# An antibody Fv against the UPF0102 protein HCG48_11590

The Fv covers a patch of HCG48_11590, from Cyanophyceae, made of a largely hydrophobic helix face, an acidic loop running from that helix into a strand, and a neighbouring proline-rich loop.

Target: MSHPPPSGDFPAPRNADPGRAGEDLIARYLHAKGWQILHRRWRCRWGEIDVIALDPTGGTLPTPTLAFVEVKTRNRRSWDAGGLLALTPKKQAKLWKAAGLFLGQFPDFADYPCRFDLALVVREGTTLAIADYLPSAFEQ

Starting Fv: VH: QVQLVQSGAEVKKPGSSVKVSCKASGGTFINLGSHWVRQAPGQGLEWIGRIRLNFGVTNYNQKFKGRATITADKSTSTAYMELSSLRSEDTAVYYCARLVIEDNSFRFYWGQGTLVTVSS VL: QIQLTQSPSSLSASVGDRVTITCSASSSVSYIYWYQQKPGKAPKAWIYYTSYLQSGVPSRFSGSGSGTDYTLTISSLQPEDFATYYCQQYSYVPRTFGGGTKVEIK

A model of the two together, with the target as the first chain:
């Protein structure tokens, strides 16, 4: 498996929030794995999808798969508290509806298998690290 | 294996509409979409449109702008294609096809075809 | 829309021959599907994602290519391979097919 991407010391715009930096790190990580990054912070009436990417490998079949990625960035202490990693059923439903709107607006990707991934990023000061990447965090 | 069975042949007059059905049976699979394709006599294949019901997505070939309507009934595993304002050049065999993941394999199943003849 | 040009439009070959069919796209596409159609029958899925054989397709068939140029190859033609073969792009709407290549066994 490839190494984690370079450190999260990637400079952000002065007004960017910490969540944006985690999303940028994940986008670069996935790109370094050969994934095609299609969109970041794609917004619609059902909410926002943090990263939309095409995974060329698709799991057990060599079938490209469209991944809708939720990125959670927490400082080290918050990770130690636990219980904050799961997506609620309400958030899952909103992500499903947002994915549907994406497929309708971008029909060139509408026939791919779809999955919903969760990326976990830990902040320590100004440094970000990928704690885990959970493919298929919930079923479609 | 999945089987797709379409409704029977139809003879239609110009200006009317036709609705072709396509019922899926057999197998367990992940449905990636139901597609409609036609083939005029002695000619190649032409895509009409698709529906992916789980996400509420439909897409159409612009050539059929406003004339084609694709729907599906998940409870009966049946897809439908309606074509309105029929012309003689719409005479063709209309195929349904279903794109699926089955047994960890990508599969594109086709129905047997429905001949639609448009004549005055 | 993406135009797919198949070549040749038809060919005659003997049993045992190596046959190559090309599919050229007017703009780059991610992958090509191939279908086999016999007279009076519905098309059958044959090759997906450019190079993967559908279940039940004999190993004498192979697919390859990238960008704008794709091929289907039959390494040793058999009598049951007589058919018309269509390529299809699935990258852009509308989904488009090539014009077909009719393979006749001499």

Structures and outcomes alike are computed predictions, with nothing measured in the lab. Binder residues carry HC (heavy chain) or LC (light chain), and unprefixed residues are the target's. Numbering is sequential along each chain.

At the start, HC Phe55 lies on the helix, while HC Arg50 and LC Arg95 form salt bridges with Asp111 in the acidic loop. Each variant is built on and compared with the incumbent, the best design so far.

## Around the acidic loop

The first variant changes HC phenylalanine 106 to histidine in CDR-H3, where the phenylalanine has no steady target contact. It comes out ahead in the prediction and becomes the incumbent. The histidine and HC Ile101 both settle against Pro113, although HC Arg50 loses its hydrogen bond to the Ala110 backbone. The smaller ring may let CDR-H3 sit closer.

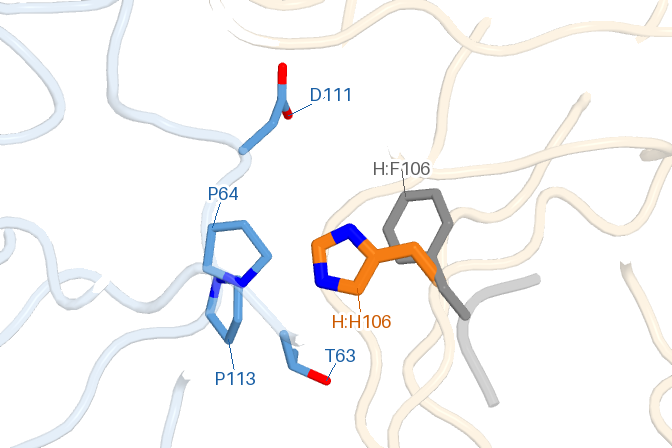
HC phenylalanine 106 (gray) to histidine (orange), with target Thr63, Pro64, Asp111 and Pro113 in blue. In every panel, a dashed line is a polar contact in that particular model; the text counts only contacts that most of the models share.

Next come HC arginine 52 to glutamine, HC aspartate 103 to tryptophan and LC arginine 95 to tyrosine. HC Arg52, in CDR-H2, hydrogen-bonds to the backbone of Ala110 and Tyr112, and HC Asp103 has no steady partner. LC Arg95, in CDR-L3, bonds to the Pro107 and Asp108 backbone besides pairing with Asp111. The result is a large predicted loss, and the Fv cannot be placed reliably. Removing both arginines probably strips the loop of its polar partners, though the mutations cannot be judged separately.

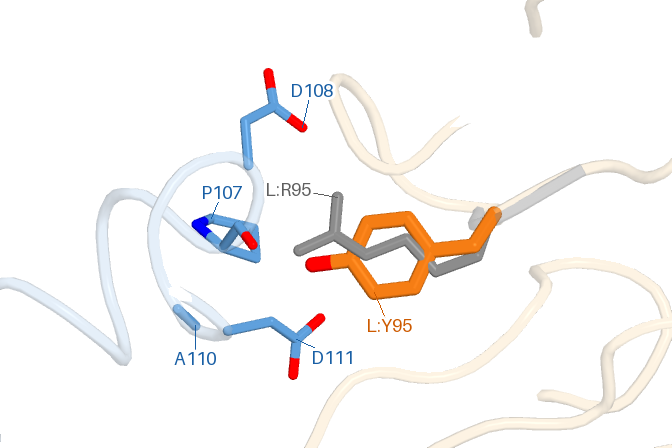
LC arginine 95 to tyrosine, with Pro107, Asp108, Ala110 and Asp111.

## CDR-L2 and the proline-rich loop

LC tyrosine 52 to arginine replaces a ring that rests on Pro62. The mutation is predicted to be tolerated, with no real gain, and is not kept. The arginine only grazes Pro62, while HC Ile101 picks up Leu61. This ring appears dispensable.

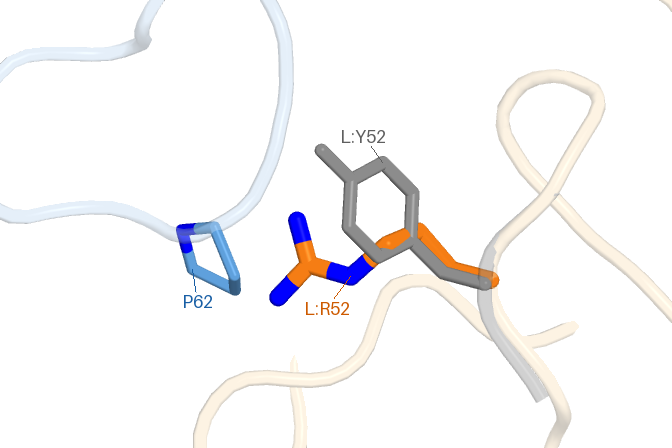
LC tyrosine 52 to arginine, beside Pro62.

LC tyrosine 49 to phenylalanine removes the hydroxyl from a ring lying against Pro62 and Pro64. This variant is far inferior by the score, with no dependable binding geometry. The hydroxyl may have a polar role, but the incumbent's contacts do not explain so large an effect.

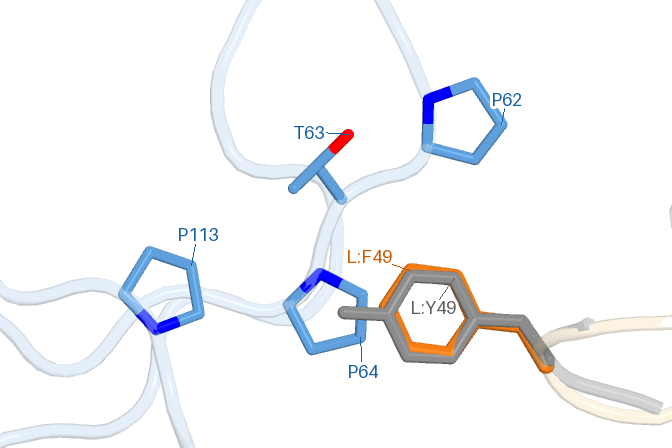
LC tyrosine 49 to phenylalanine, with Pro62, Thr63, Pro64 and Pro113.

## CDR-H2 and the light-chain loops

HC arginine 52 to tyrosine, made alone, replaces the side chain bonded to the Ala110 and Tyr112 backbone. It is predicted to be severely damaging, and no convincing complex emerges. A guanidinium can donate hydrogen bonds to several carbonyls at once, which a phenol presumably cannot reproduce here.

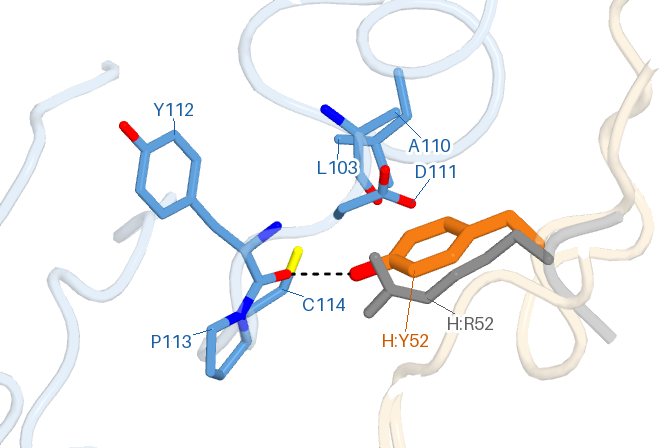
HC arginine 52 to tyrosine, with Ala110, Asp111 and Tyr112.

HC phenylalanine 55 to leucine is paired with LC tyrosine 52 to asparagine. The phenylalanine nestles among Trp96, Ala99, Gly100, Leu103 and Cys114, and the tyrosine meets Pro62. The pair comes out far behind in the prediction, its placement uncertain. Since LC position 52 has already accepted arginine, poorer filling of the hydrophobic patch is the likelier cause, but the asparagine is untested alone.

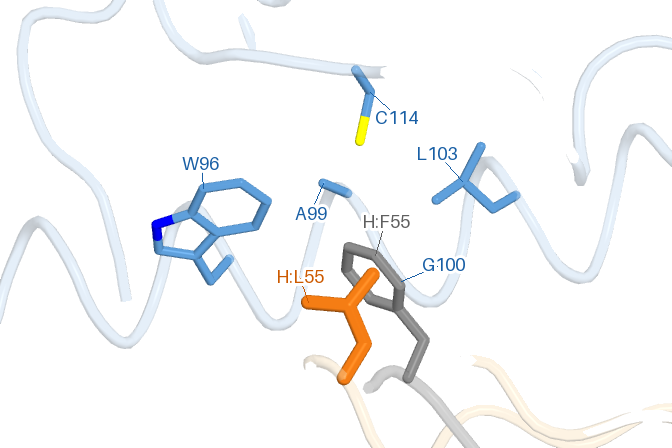
HC phenylalanine 55 to leucine, with Trp96, Ala99, Gly100, Leu103 and Cys114.

HC arginine 52 to tyrosine returns with LC tyrosine 90 to arginine and LC arginine 95 to lysine. All the old residues engage the acidic loop, the arginines through its backbone and both LC residues through Asp111. A much weaker binder is expected, and the model finds no trustworthy arrangement. The HC mutation could account for that by itself, so we learn little about the others.

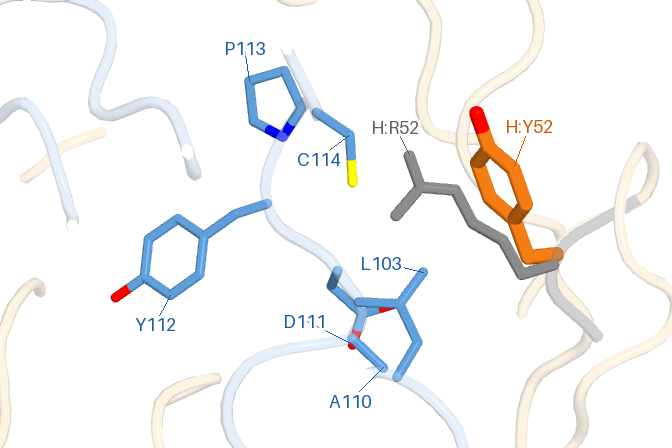
HC arginine 52 to tyrosine, with Leu103, Ala110 and Tyr112.

Another variant combines LC tyrosine 52 to arginine, LC tyrosine 90 to phenylalanine and LC valine 93 to leucine. The old residues touch Pro62, Asp111 and Pro107 respectively, and the valine's backbone bonds to Asp108. This is a predicted gain, and all three mutations are carried forward.

LC Arg52 now bonds to the Pro62 backbone, LC Phe90 stays against Asp111, and LC Leu93 keeps Pro107 but drops the Asp108 bond. Elsewhere LC Ser30 bonds to Asp108, LC Tyr49 reaches Tyr112 and HC Arg50 regains Ala110, while HC His106 leaves Pro113. The arginine was neutral alone, so the benefit plausibly involves the CDR-L3 mutations reseating the light chain.

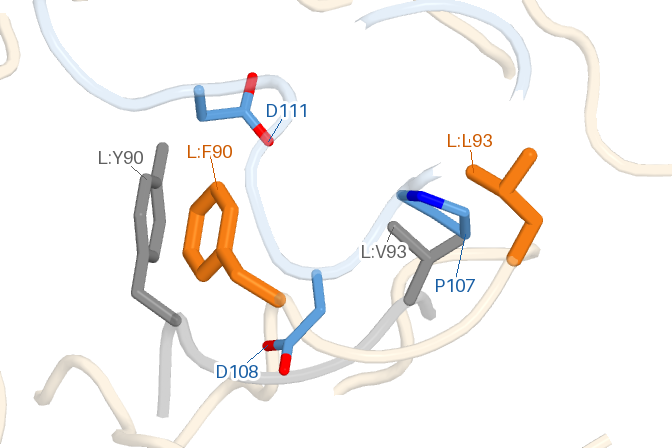
LC tyrosine 90 to phenylalanine and LC valine 93 to leucine, with Pro107, Asp108 and Asp111.

HC leucine 32 to valine, LC tyrosine 49 to tryptophan and LC leucine 93 to arginine follow. The leucines contact Pro113 and Pro107 respectively, while the tyrosine bonds to Thr63 and lies against it, Pro64 and Tyr112. The predicted loss is large, leaving no reliable contacts to inspect. Tryptophan at an already sensitive position is a reasonable suspect, though either leucine mutation could also spoil the fit to a proline.

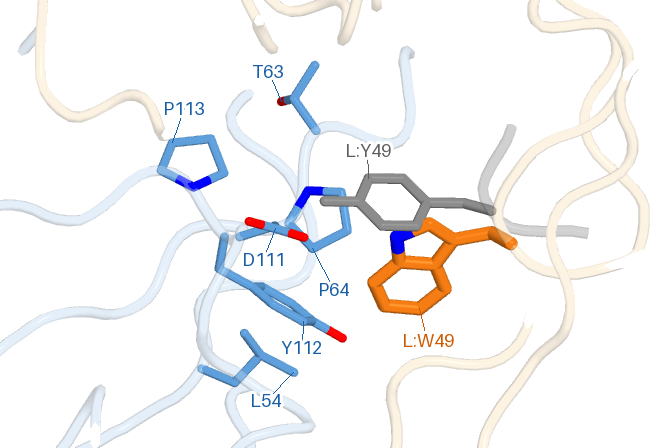
LC tyrosine 49 to tryptophan, with Thr63, Pro64 and Tyr112.

## The helix face and the flanking loops

HC asparagine 31 to aspartate comes with HC valine 57 to isoleucine. The asparagine, in CDR-H1, has no steady contact, and the valine touches Gly100 on the helix. The variant is superior by the score, and both mutations enter the incumbent. HC Ile57 lies against Leu103, while HC Asp31 still has no steady partner. The longer side chain might suit the helix, but this pair alone cannot assign the credit.

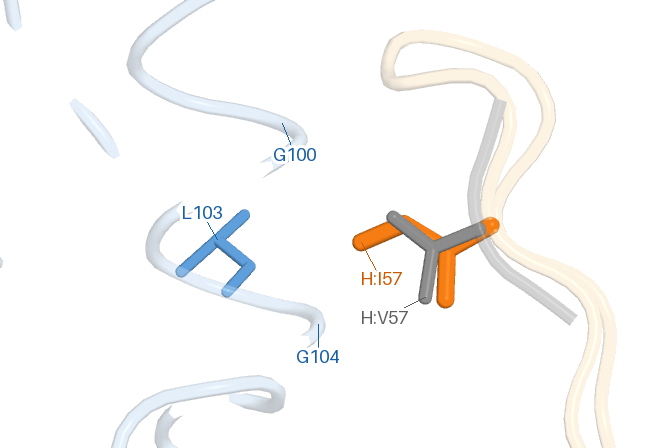
HC valine 57 to isoleucine, with Gly100, Leu103 and Gly104.

LC serine 30 to asparagine and LC serine 91 to leucine replace residues in CDR-L1 and CDR-L3 that both hydrogen-bond to Asp108. Together they are predicted to be very damaging. The asparagine holds no steady contact, and the leucine merely brushes Asp108 and Tyr112. New hydrogen bonds form elsewhere, but HC Phe55 loses Phe116, LC Tyr49 loses Tyr112 and LC Arg52 loses Pro64. Small hydroxyl side chains seem to suit this carboxylate, and larger ones may shift the whole Fv.

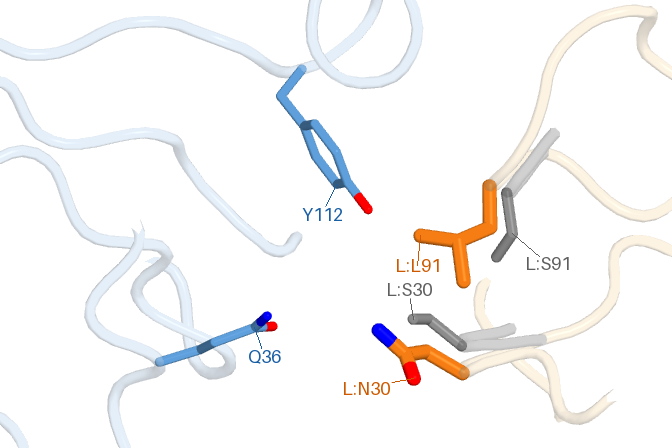
LC serine 91 to leucine and LC serine 30 to asparagine, with Gln36 and Tyr112.

LC tyrosine 49 to glutamate exchanges the ring touching Pro64 and Tyr112 for a carboxylate. It falls far behind in the prediction, without a credible docked structure. Lost packing and a negative charge near the acidic loop may both contribute. Since phenylalanine also fares badly, the site seems to need ring and hydroxyl together.

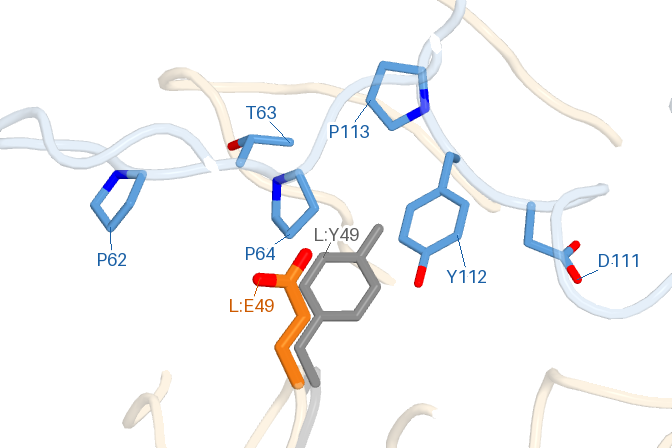
LC tyrosine 49 to glutamate, with Thr63, Pro64, Asp111 and Tyr112.

## The backbone beside Pro113

HC arginine 52 to tryptophan and HC isoleucine 101 to leucine alter, respectively, the donor to the Ala110 and Tyr112 backbone and a contact with Pro113. The variant is expected to be a far weaker binder, and its position is unresolved. An indole probably cannot bridge those carbonyls, while the leucine's share is unknown.

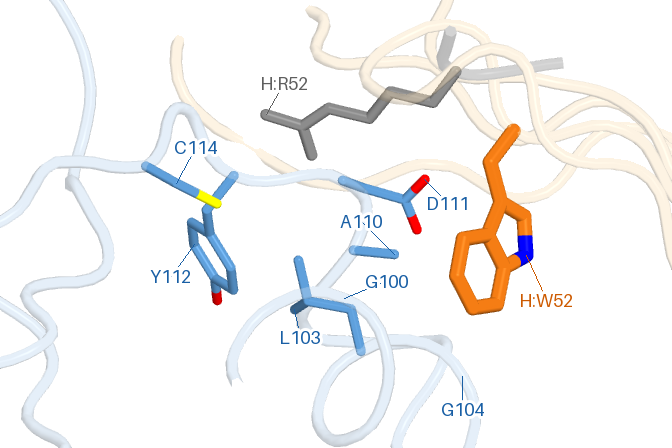
HC arginine 52 to tryptophan, with Leu103, Ala110 and Tyr112.

HC arginine 52 to threonine replaces the same donor, this time alongside HC leucine 32 to isoleucine, at another Pro113 contact. By the score, the pair is greatly inferior. The isoleucine keeps Pro113, but the threonine touches Ala110 without either hydrogen bond. Heavy-chain contacts appear at Gly104, Pro107 and Pro113, while HC Phe55 loses Phe116, LC Ser30 loses Asp108 and LC Tyr49 loses Tyr112. Added packing apparently cannot replace the backbone bonds.

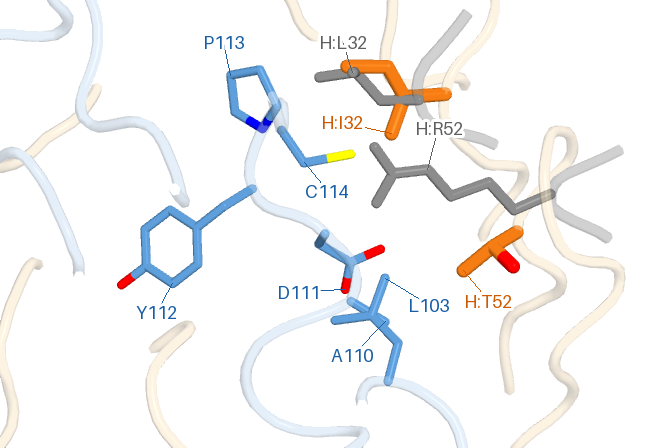
HC arginine 52 to threonine and HC leucine 32 to isoleucine, with Ala110, Tyr112 and Pro113.

HC arginine 52 to isoleucine is combined with LC serine 30 to asparagine, changing partners of that backbone and of Asp108. A large predicted loss follows, with no well-defined complex. Isoleucine's side chain cannot donate hydrogen bonds, which fits the other results at this position, although the asparagine may contribute.

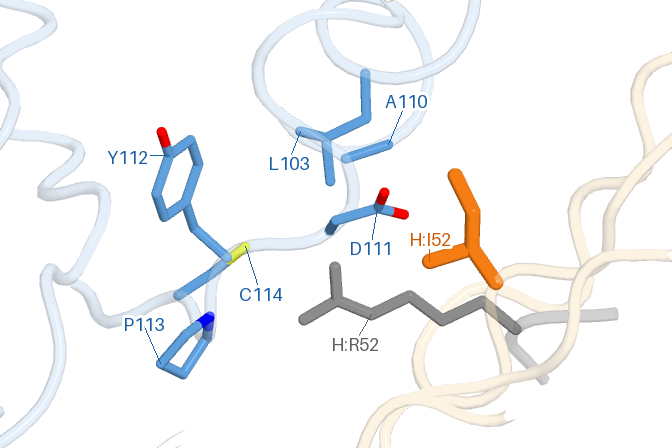
HC arginine 52 to isoleucine, with Ala110, Tyr112 and Cys114.

## From the helix to Asp108

HC isoleucine 57 to valine reverts the residue touching Leu103. It comes out about level in the prediction, so the incumbent keeps isoleucine. Valine returns to Gly100, and either side chain seems adequate. This suggests that HC Asp31 contributes to the earlier gain, though no contact explains how.

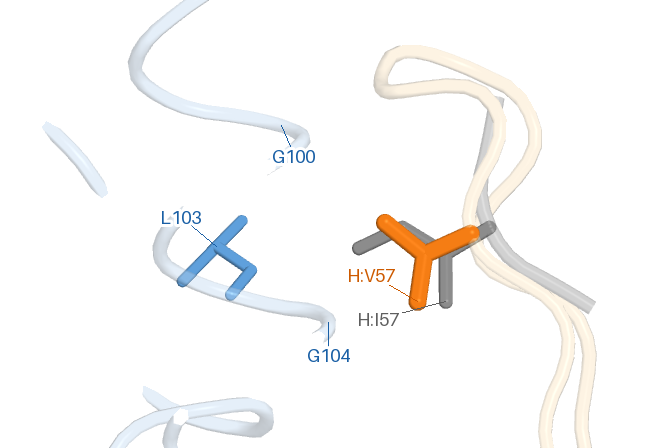
HC isoleucine 57 to valine, with Gly100, Leu103 and Gly104.

LC serine 91 to isoleucine changes one of Asp108's hydrogen-bond partners on its own. The mutation is predicted to be strongly damaging. Isoleucine only skims Asp108 and Tyr112. The LC Leu93 backbone gains a bond to Asp108, but LC Ser30 loses its own, LC Tyr49 leaves Tyr112 and LC Arg52 leaves Pro64. As with leucine, hydrophobic bulk here probably displaces neighbouring loops.

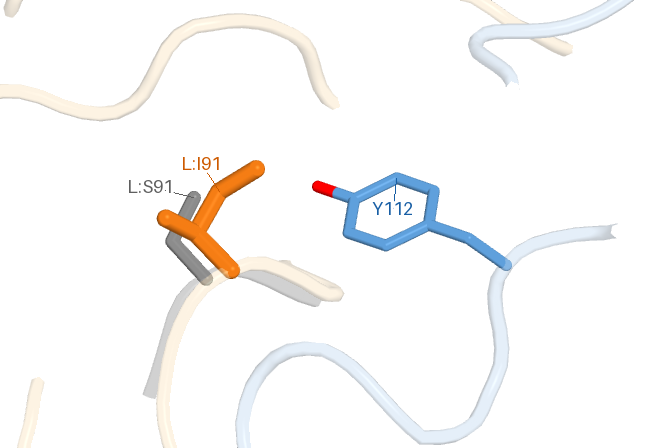
LC serine 91 to isoleucine, beside Tyr112.

## The whole interface

The best design carries HC Asp31, HC Ile57, HC His106, LC Arg52, LC Phe90 and LC Leu93. It comes out far ahead of the start in the prediction, with moderate confidence in the modelled interface.

Final Fv: VH: QVQLVQSGAEVKKPGSSVKVSCKASGGTFIDLGSHWVRQAPGQGLEWIGRIRLNFGITNYNQKFKGRATITADKSTSTAYMELSSLRSEDTAVYYCARLVIEDNSHRFYWGQGTLVTVSS VL: QIQLTQSPSSLSASVGDRVTITCSASSSVSYIYWYQQKPGKAPKAWIYYTSRLQSGVPSRFSGSGSGTDYTLTISSLQPEDFATYYCQQFSYLPRTFGGGTKVEIK

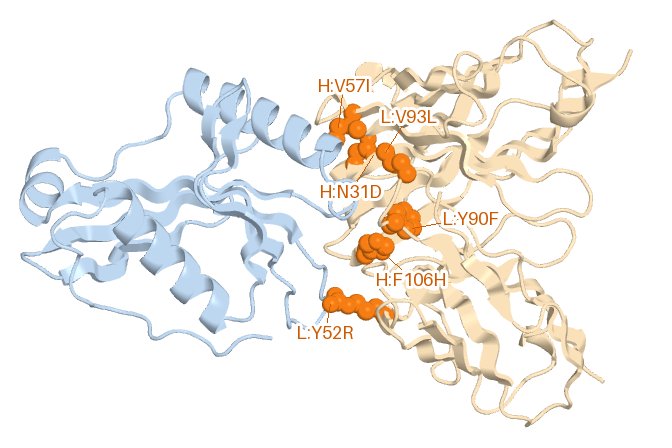
The final complex, with the target pale blue, the binder pale orange and side chains that differ from the start as orange spheres.

The predictions favor a binder that meets the acidic loop with hydrogen-bond donors and positive charge. That means arginine at HC 52 for the Ala110 and Tyr112 backbone, and serine at LC 91, and probably LC 30, for Asp108. HC Arg50 and LC Arg95 pair with Asp111, though neither is tested alone. On either side, the predictions favor aromatic rings: tyrosine at LC 49 against Pro64 and Tyr112 and, less certainly, phenylalanine at HC 55 against the helix and strand.

There is latitude for valine or isoleucine at HC 57, and for tyrosine or arginine at LC 52. The changes to avoid, by these predictions, are replacing HC Arg52, altering LC Tyr49 even conservatively, and putting hydrophobic bulk at LC 91.